# Fitting a nanobody to the MazF surface

The surface this nanobody covers combines hydrophobic strand residues, a protruding loop and a rim of polar groups. It belongs to MazF from Methylococcales, annotated as a transcriptional modulator of MazE/toxin. None of these binders has been made or tested; structures and outcomes alike are computed.

Target: MVELSVADIVFVSFPFSDLSHAKLRPALVLAYAQRNDWILCQITSNSYNDDKAIRIDEADYKNGGLNVVSFVRPGKLFTANIALINKNVATLTNASHEKVISAILQMLKNGQ

Starting nanobody: EVQLVESGGGLVQPGGSLRLSCAASGRLFNLIATAWYRQAPGKGRELVAGINSNGVTKYADSVKGRFTISRDNAKNTLYLQMNSLRPEDTAVYYCVAAEVDFSSRTGDEYGTKPYWGQGTLVTVSS

Backbone model:
């Protein structure tokens, strides 16, 4: 049973059928939606020249980590069902989480 | 390093039951999923059942309704309850665990690092 919390960093995977060749994508947990669907924000290893990307490194975690400098991209929101979400590997500090939430809110409010 | 040791295999008559166990030791903190695979003589390995870190299970069609995967996190042990066994279930059964391989990044994706047990033989025969 997974106990997801806001500000957790999780891996999202596709087809469970091949554990030795699974591809895992990290994401930040933003909110519970409904029916075990969660709203997530994409985490990438490259900023892709996104001027809104938020850099995270070891200082941004209260526990765990991704072992590489990463970027939360506020415009890359998506929904995934709990069946596709693995147990968290890290949790952001409150300060870093608030920074991401503020960026997402500003983008949504201003349309940019 | 994760080490997996299977037990509980043996000879059983058709219609019988067995319970396989897989004891895990070593560094278990980053495991994302565990599963049972099997390999029948002359065939490739196939997934039998898996359970991810969220407790979501998946079964091969050939075993649905007969086999049950479960995990006891306190004992670091994975189980496979096999009921209504058939001769075609005869195989070596392997316990597999996977953790995130943080060094395997390709673009924005990470790979897994699998650990395999040595296998336990299940023979279903009169």

Numbering is sequential along each chain. Edited residues belong to the binder, and the residues they touch belong to MazF. Each step modifies the template, the best design so far.

## The protruding loop and neighboring strands

Problem 1: K58 in CDR2 rests on F16, while T106 in CDR3 has no steady partner. Does K58A/T106D leave binding better or worse?

Solution: Neither; predicted binding is about equal, and the template stays. A58 still touches F16, suggesting that lysine's length is dispensable.

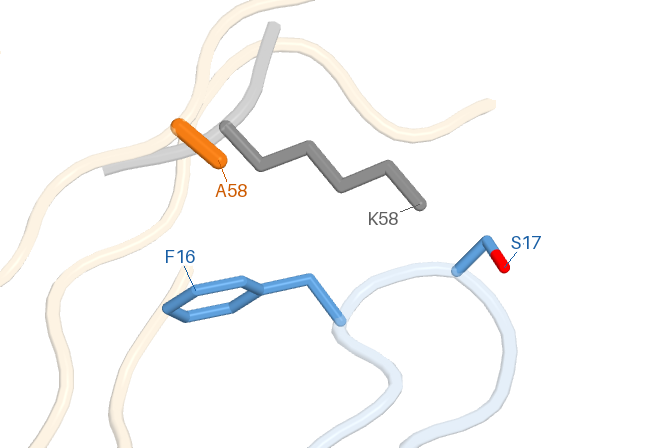
K58A beside target F16 and S17, with the old side chain gray, the new orange and the target blue. These views use one predicted model apiece and draw its polar contacts as dashes; a bond that most other predictions lack is treated as absent in the text.

Problem 2: In CDR3, F102 touches F11, L66 and N67, while T112 touches A22 and L24 and hydrogen-bonds to L19's backbone. Is F102W/T112V a downgrade?

Solution: No, a predicted upgrade, and both edits carry forward. W102 adds V89 and a backbone hydrogen bond to N67; V112 trades its bond for packing against L19. Broader hydrophobic coverage probably helps, though neither edit is isolated.

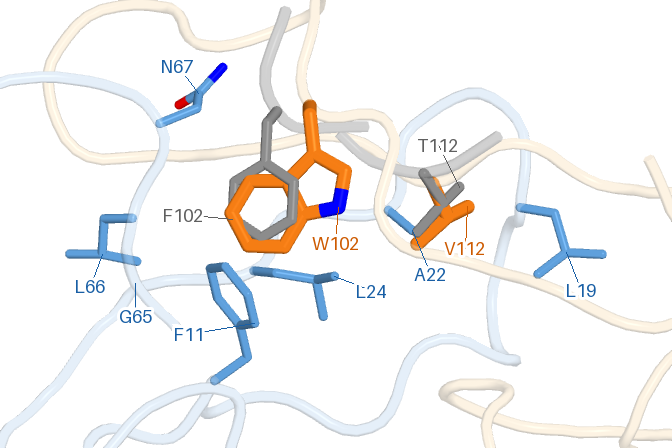
F102W/T112V with target F11, L19, L24 and N67.

Problem 3: I32 in CDR1 touches L24 and N86. In CDR3, R105 touches S45 and V68 and bonds to S70, while V112 covers L19, A22 and L24. Any penalty from I32V/R105Y/V112T?

Solution: None predicted, and no bonus, so the template stands. V32 keeps its partners, Y105 bonds to S45's backbone instead of S70, and T112 regains its bond. Opposing effects may cancel.

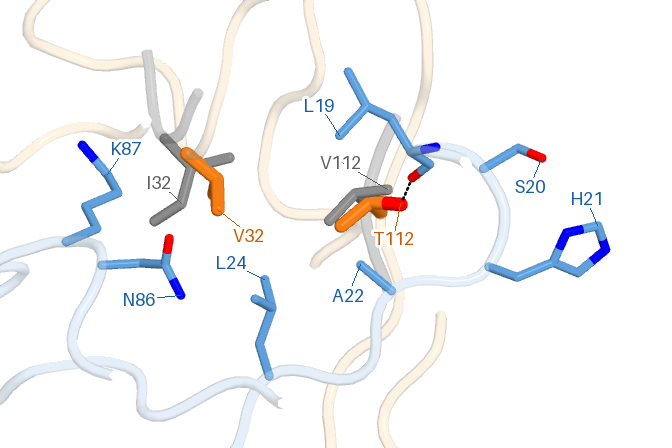
V112T and I32V near target L19, L24 and N86.

Problem 4: In CDR3, V100 sits against F11 and L24, and P114 grazes L19. Is V100Y/P114L worse at binding?

Solution: Yes, it is predicted worse and dropped. Y100 adds N86, V89 and a bond to K87's backbone, and L114 meets S20. However, binder Y37 loses F16 and L19, so the extra bulk may shift the fit.

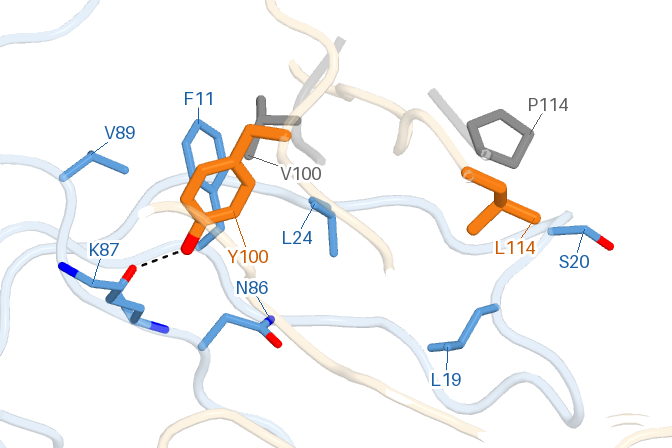
V100Y/P114L among target F11, S20, L24 and K87.

## CDR3 and the patch around target S45

Problem 5: F29 in CDR1 brushes K87, S53 in CDR2 bonds to K87's backbone, and R105 contacts S45, V68 and S70. Is binding better or worse with F29S/S53M/R105F?

Solution: Better, by prediction, and this becomes the template. S29 and M53 hardly reach MazF, while F105 lies against P26, T44, S45 and V68. Its ring plausibly suits this patch, though three edits share the result.

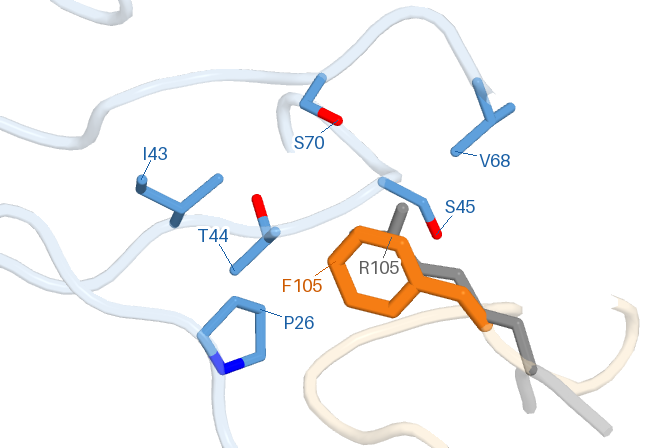
R105F beside target P26, T44, S45 and V68.

Problem 6: V100 contacts F11 and L24, and P114 now rests on L19. Should V100P/P114K count as a downgrade?

Solution: Yes, a computed downgrade, and it is discarded. P100 keeps both partners, while K114 only skims P15 and F16. Moving a rigid proline may disturb CDR3's shape.

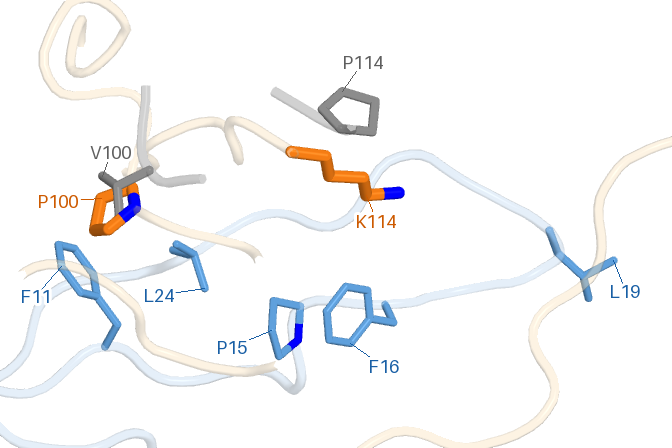
V100P/P114K near target F11, F16, L19 and L24.

Problem 7: F105 covers P26, T44, S45 and V68. Any penalty from reverting it alone with F105R?

Solution: Yes, a predicted penalty, so F105 stays. Arginine bonds to S70 and T44's backbone but leaves P26. Ring packing seems to be worth more here than those hydrogen bonds.

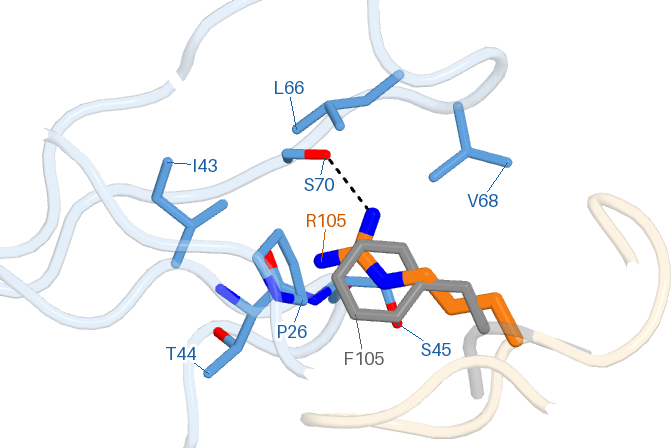
F105R with target P26, T44, V68 and S70.

Problem 8: I32 touches P15, L24 and K87, and D108 in CDR3 hydrogen-bonds to Y48. Is I32S/D108L a weaker binder?

Solution: Yes, it is predicted far weaker and set aside. No reliable binding arrangement emerges, so its contacts are unknown. Serine offers less hydrophobic surface and leucine cannot make aspartate's bond; either could matter.

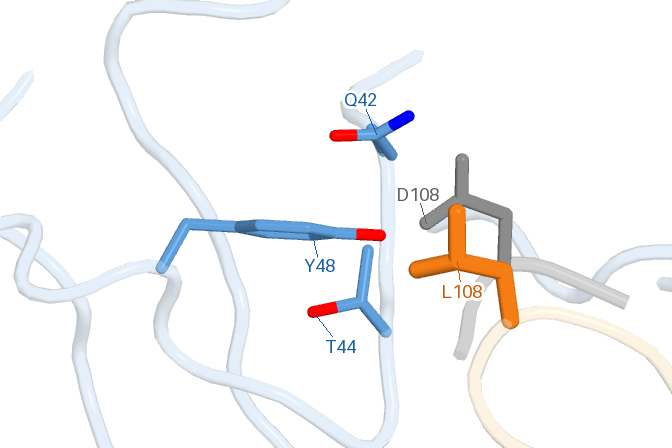
D108L with target Q42, T44 and Y48.

Problem 9: W102 spans F11, L66, N67 and V89, while F105 covers the S45 patch. Does W102F/F105R strengthen or weaken binding?

Solution: It weakens modelled binding, and the template holds. F102 loses N67 and V89, and R105 loses P26 and T44. Because F105R also loses alone, tryptophan's own contribution remains uncertain.

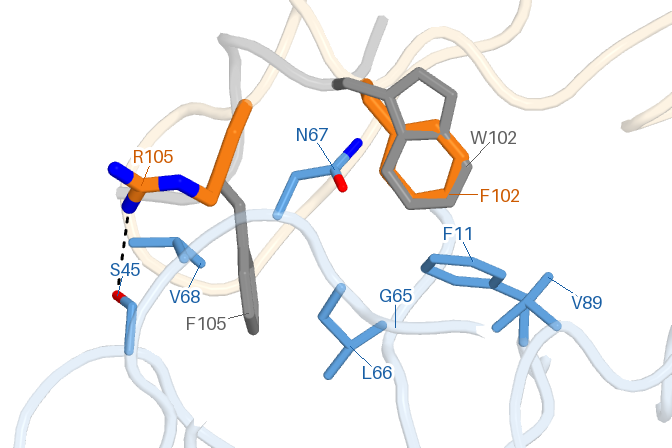
W102F/F105R among target F11, S45, V68 and V89.

## CDR2 and the aromatic contacts

Problem 10: G50 in CDR2 only grazes F16. Is G50V a downgrade?

Solution: No, a predicted upgrade, and V50 joins the template. It packs against L19, as binder A33 and A98 now do, while framework Y37 bonds to target D18. Valine probably fills space that glycine leaves empty beside the protruding loop.

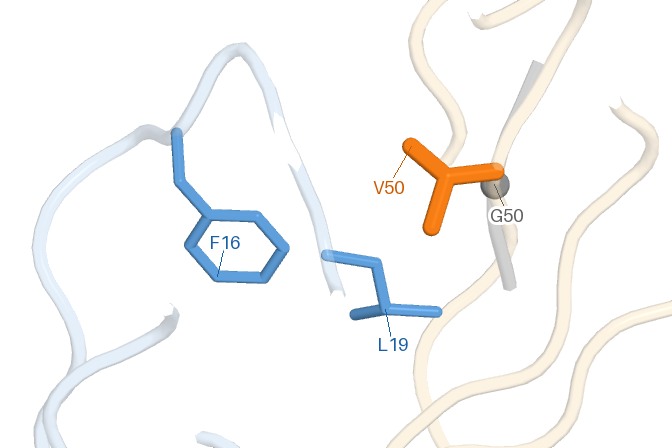
G50V beside target F16 and L19.

Problem 11: In CDR2, M53 brushes N86 and V56 touches A83. Y110 in CDR3 nestles among F11, L24, P26 and L66. Any penalty from M53H/V56I/Y110H?

Solution: Yes, a large predicted one, so none is kept. H53 reaches V2 and K87, and I56 retains A83. H110 keeps only F11 and its backbone bond with L24, making the smaller, more polar ring a plausible but unproven cause.

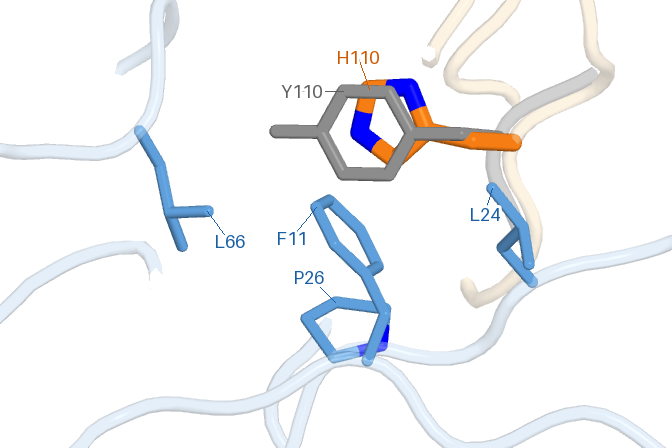
Y110H among target F11, L24, P26 and L66.

Problem 12: I32 contacts L24 and N86, W102 spans the F11 and V89 patch, and F105 covers the S45 patch. Does I32V/W102R/F105Y bind worse?

Solution: Yes, far worse in the prediction, and it is dropped. V32 and Y105 retain most partners, but R102 manages only a bond to G65's backbone. Since V32 and Y105 appear in the neutral step 3, suspicion falls on placing a charge over hydrophobic surface.

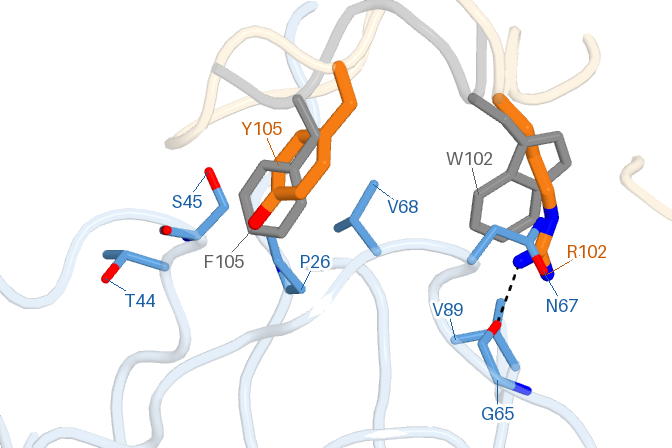
F105Y and W102R with target P26, S45, G65 and V89.

Problem 13: I32 leans on L24 and bonds through its backbone to N86. Does I32Q leave binding better or worse?

Solution: Worse, as computed, so I32 stays. Q32 touches F11 and bonds to N86, but both it and binder Y110 stop packing against L24. A polar amide seems a poor neighbor for this leucine.

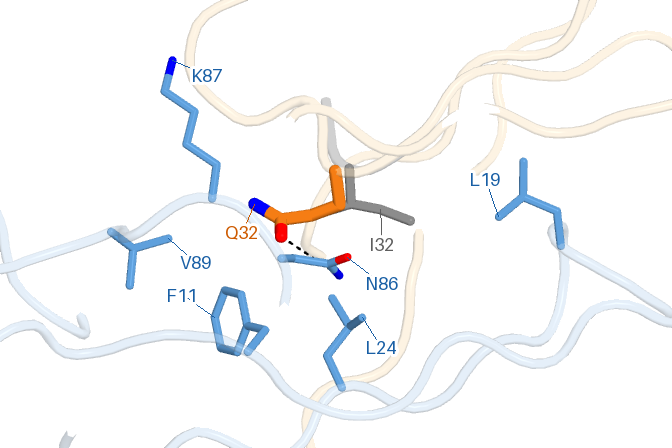
I32Q near target F11, L24 and N86.

## The rim around target N86

Problem 14: N54 in CDR2 touches V2 and bonds to I85's backbone. W102 covers its F11 patch, and G107 in CDR3 bonds to S45. Is N54R/W102Y/G107R a downgrade?

Solution: Yes, a predicted downgrade, leaving the template unchanged. R54 adds bonds to N88 and V2's backbone, and R107 preserves the backbone bonds. Yet Y102 loses V89 and binder D108 loses Y48, which may outweigh the gains.

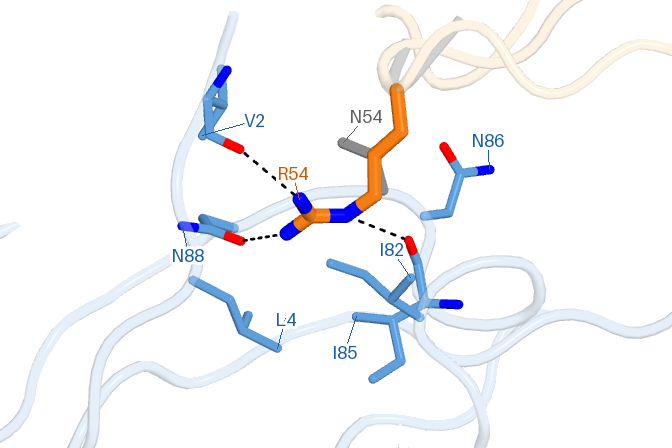
N54R beside target V2, I82, I85 and N88.

Problem 15: N30 in CDR1 skims K87, N52 in CDR2 rests on N86, and F105 covers the S45 patch. Any penalty from N30S/N52D/F105V?

Solution: Yes, expected binding falls, and the edits are discarded. S30 and D52 make only glancing contacts, while V105 retains just V68. Valine may be too short to span the patch.

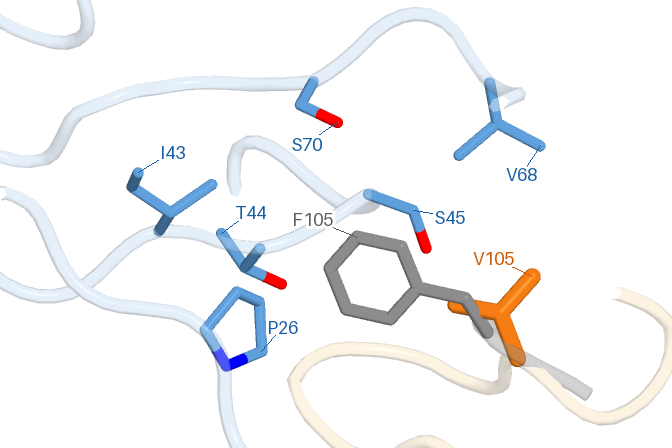
F105V with target P26, T44, S45 and V68.

Problem 16: N52 lies against N86. Is N52S worse at binding?

Solution: No, it is predicted equivalent, and the template stays. S52 scarcely reaches N86, and binder I32 loses its backbone bond there, suggesting that neither contact is essential.

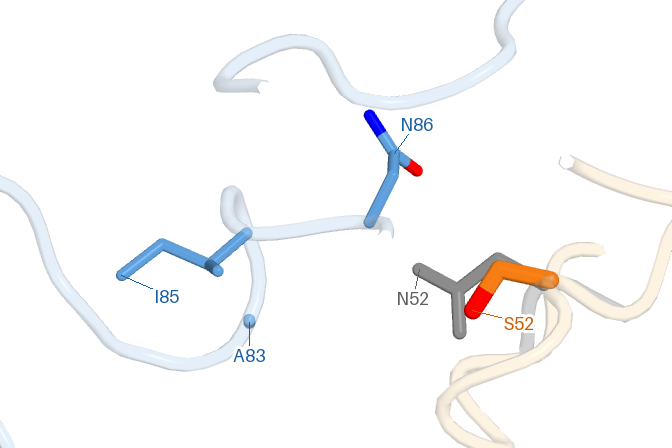
N52S near target A83, I85 and N86.

Problem 17: N52 touches N86, and F105 contacts P26, T44, S45 and V68. Is binding better or worse with N52D/F105H?

Solution: Far worse, by prediction, and neither edit is kept. D52 merely brushes F16 and N86, while H105 leaves the patch and grazes Y48. Lost packing, the new negative charge or both may be responsible.

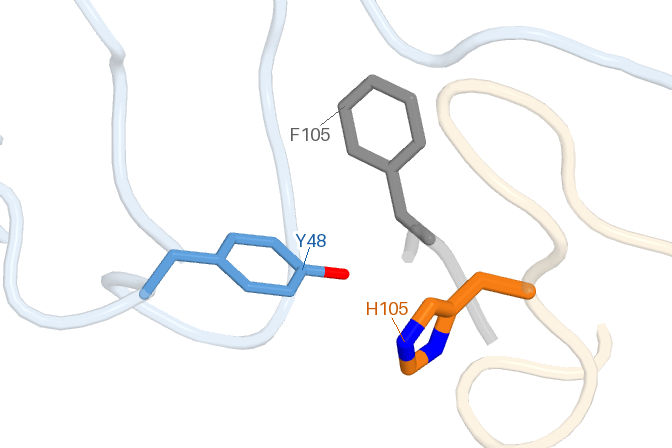
F105H near target Y48, with the old binder overlaid on the new pose.

## What the MazF surface wants

The best design carries F29S/G50V/S53M/F102W/R105F/T112V. It is predicted to bind far better than the start, with moderate confidence in the modelled interface.

Final nanobody: EVQLVESGGGLVQPGGSLRLSCAASGRLSNLIATAWYRQAPGKGRELVAVINMNGVTKYADSVKGRFTISRDNAKNTLYLQMNSLRPEDTAVYYCVAAEVDWSSFTGDEYGVKPYWGQGTLVTVSS

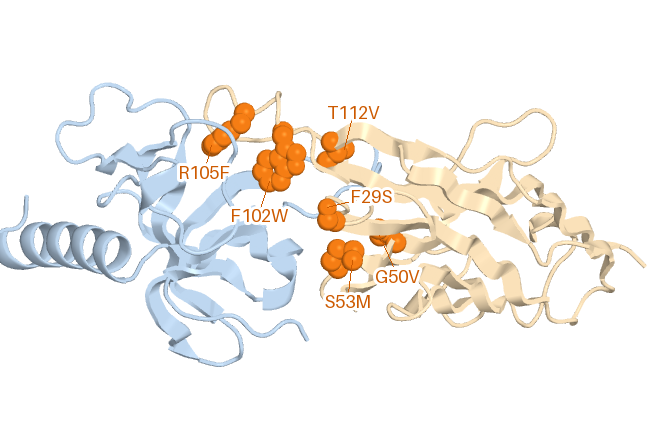
The final complex, with MazF pale blue, the binder pale orange and changed side chains as orange spheres.

The predictions favor an aromatic CDR3: W102 over target F11 and V89, F105 across P26 and V68, and Y110 among F11, L24 and L66. They also favor compact hydrophobic side chains, with V50 against target L19 and binder I32, V100 and V112 around L24. Single edits support I32, V50 and F105; the rest are inferred from combinations.

Around this core, the favored design keeps hydrogen bonds from G107 to target S45 and from D108 to Y48, plus an untested salt bridge from E109 to R25. Binder position 52 tolerates serine, and 58 and 106 appear permissive.

The predictions argue against polar side chains at 32, replacing the three aromatics with small or charged residues, and remodelling 100 and 114 together. On this surface, extra hydrogen bonds seldom appear to repay lost hydrophobic packing.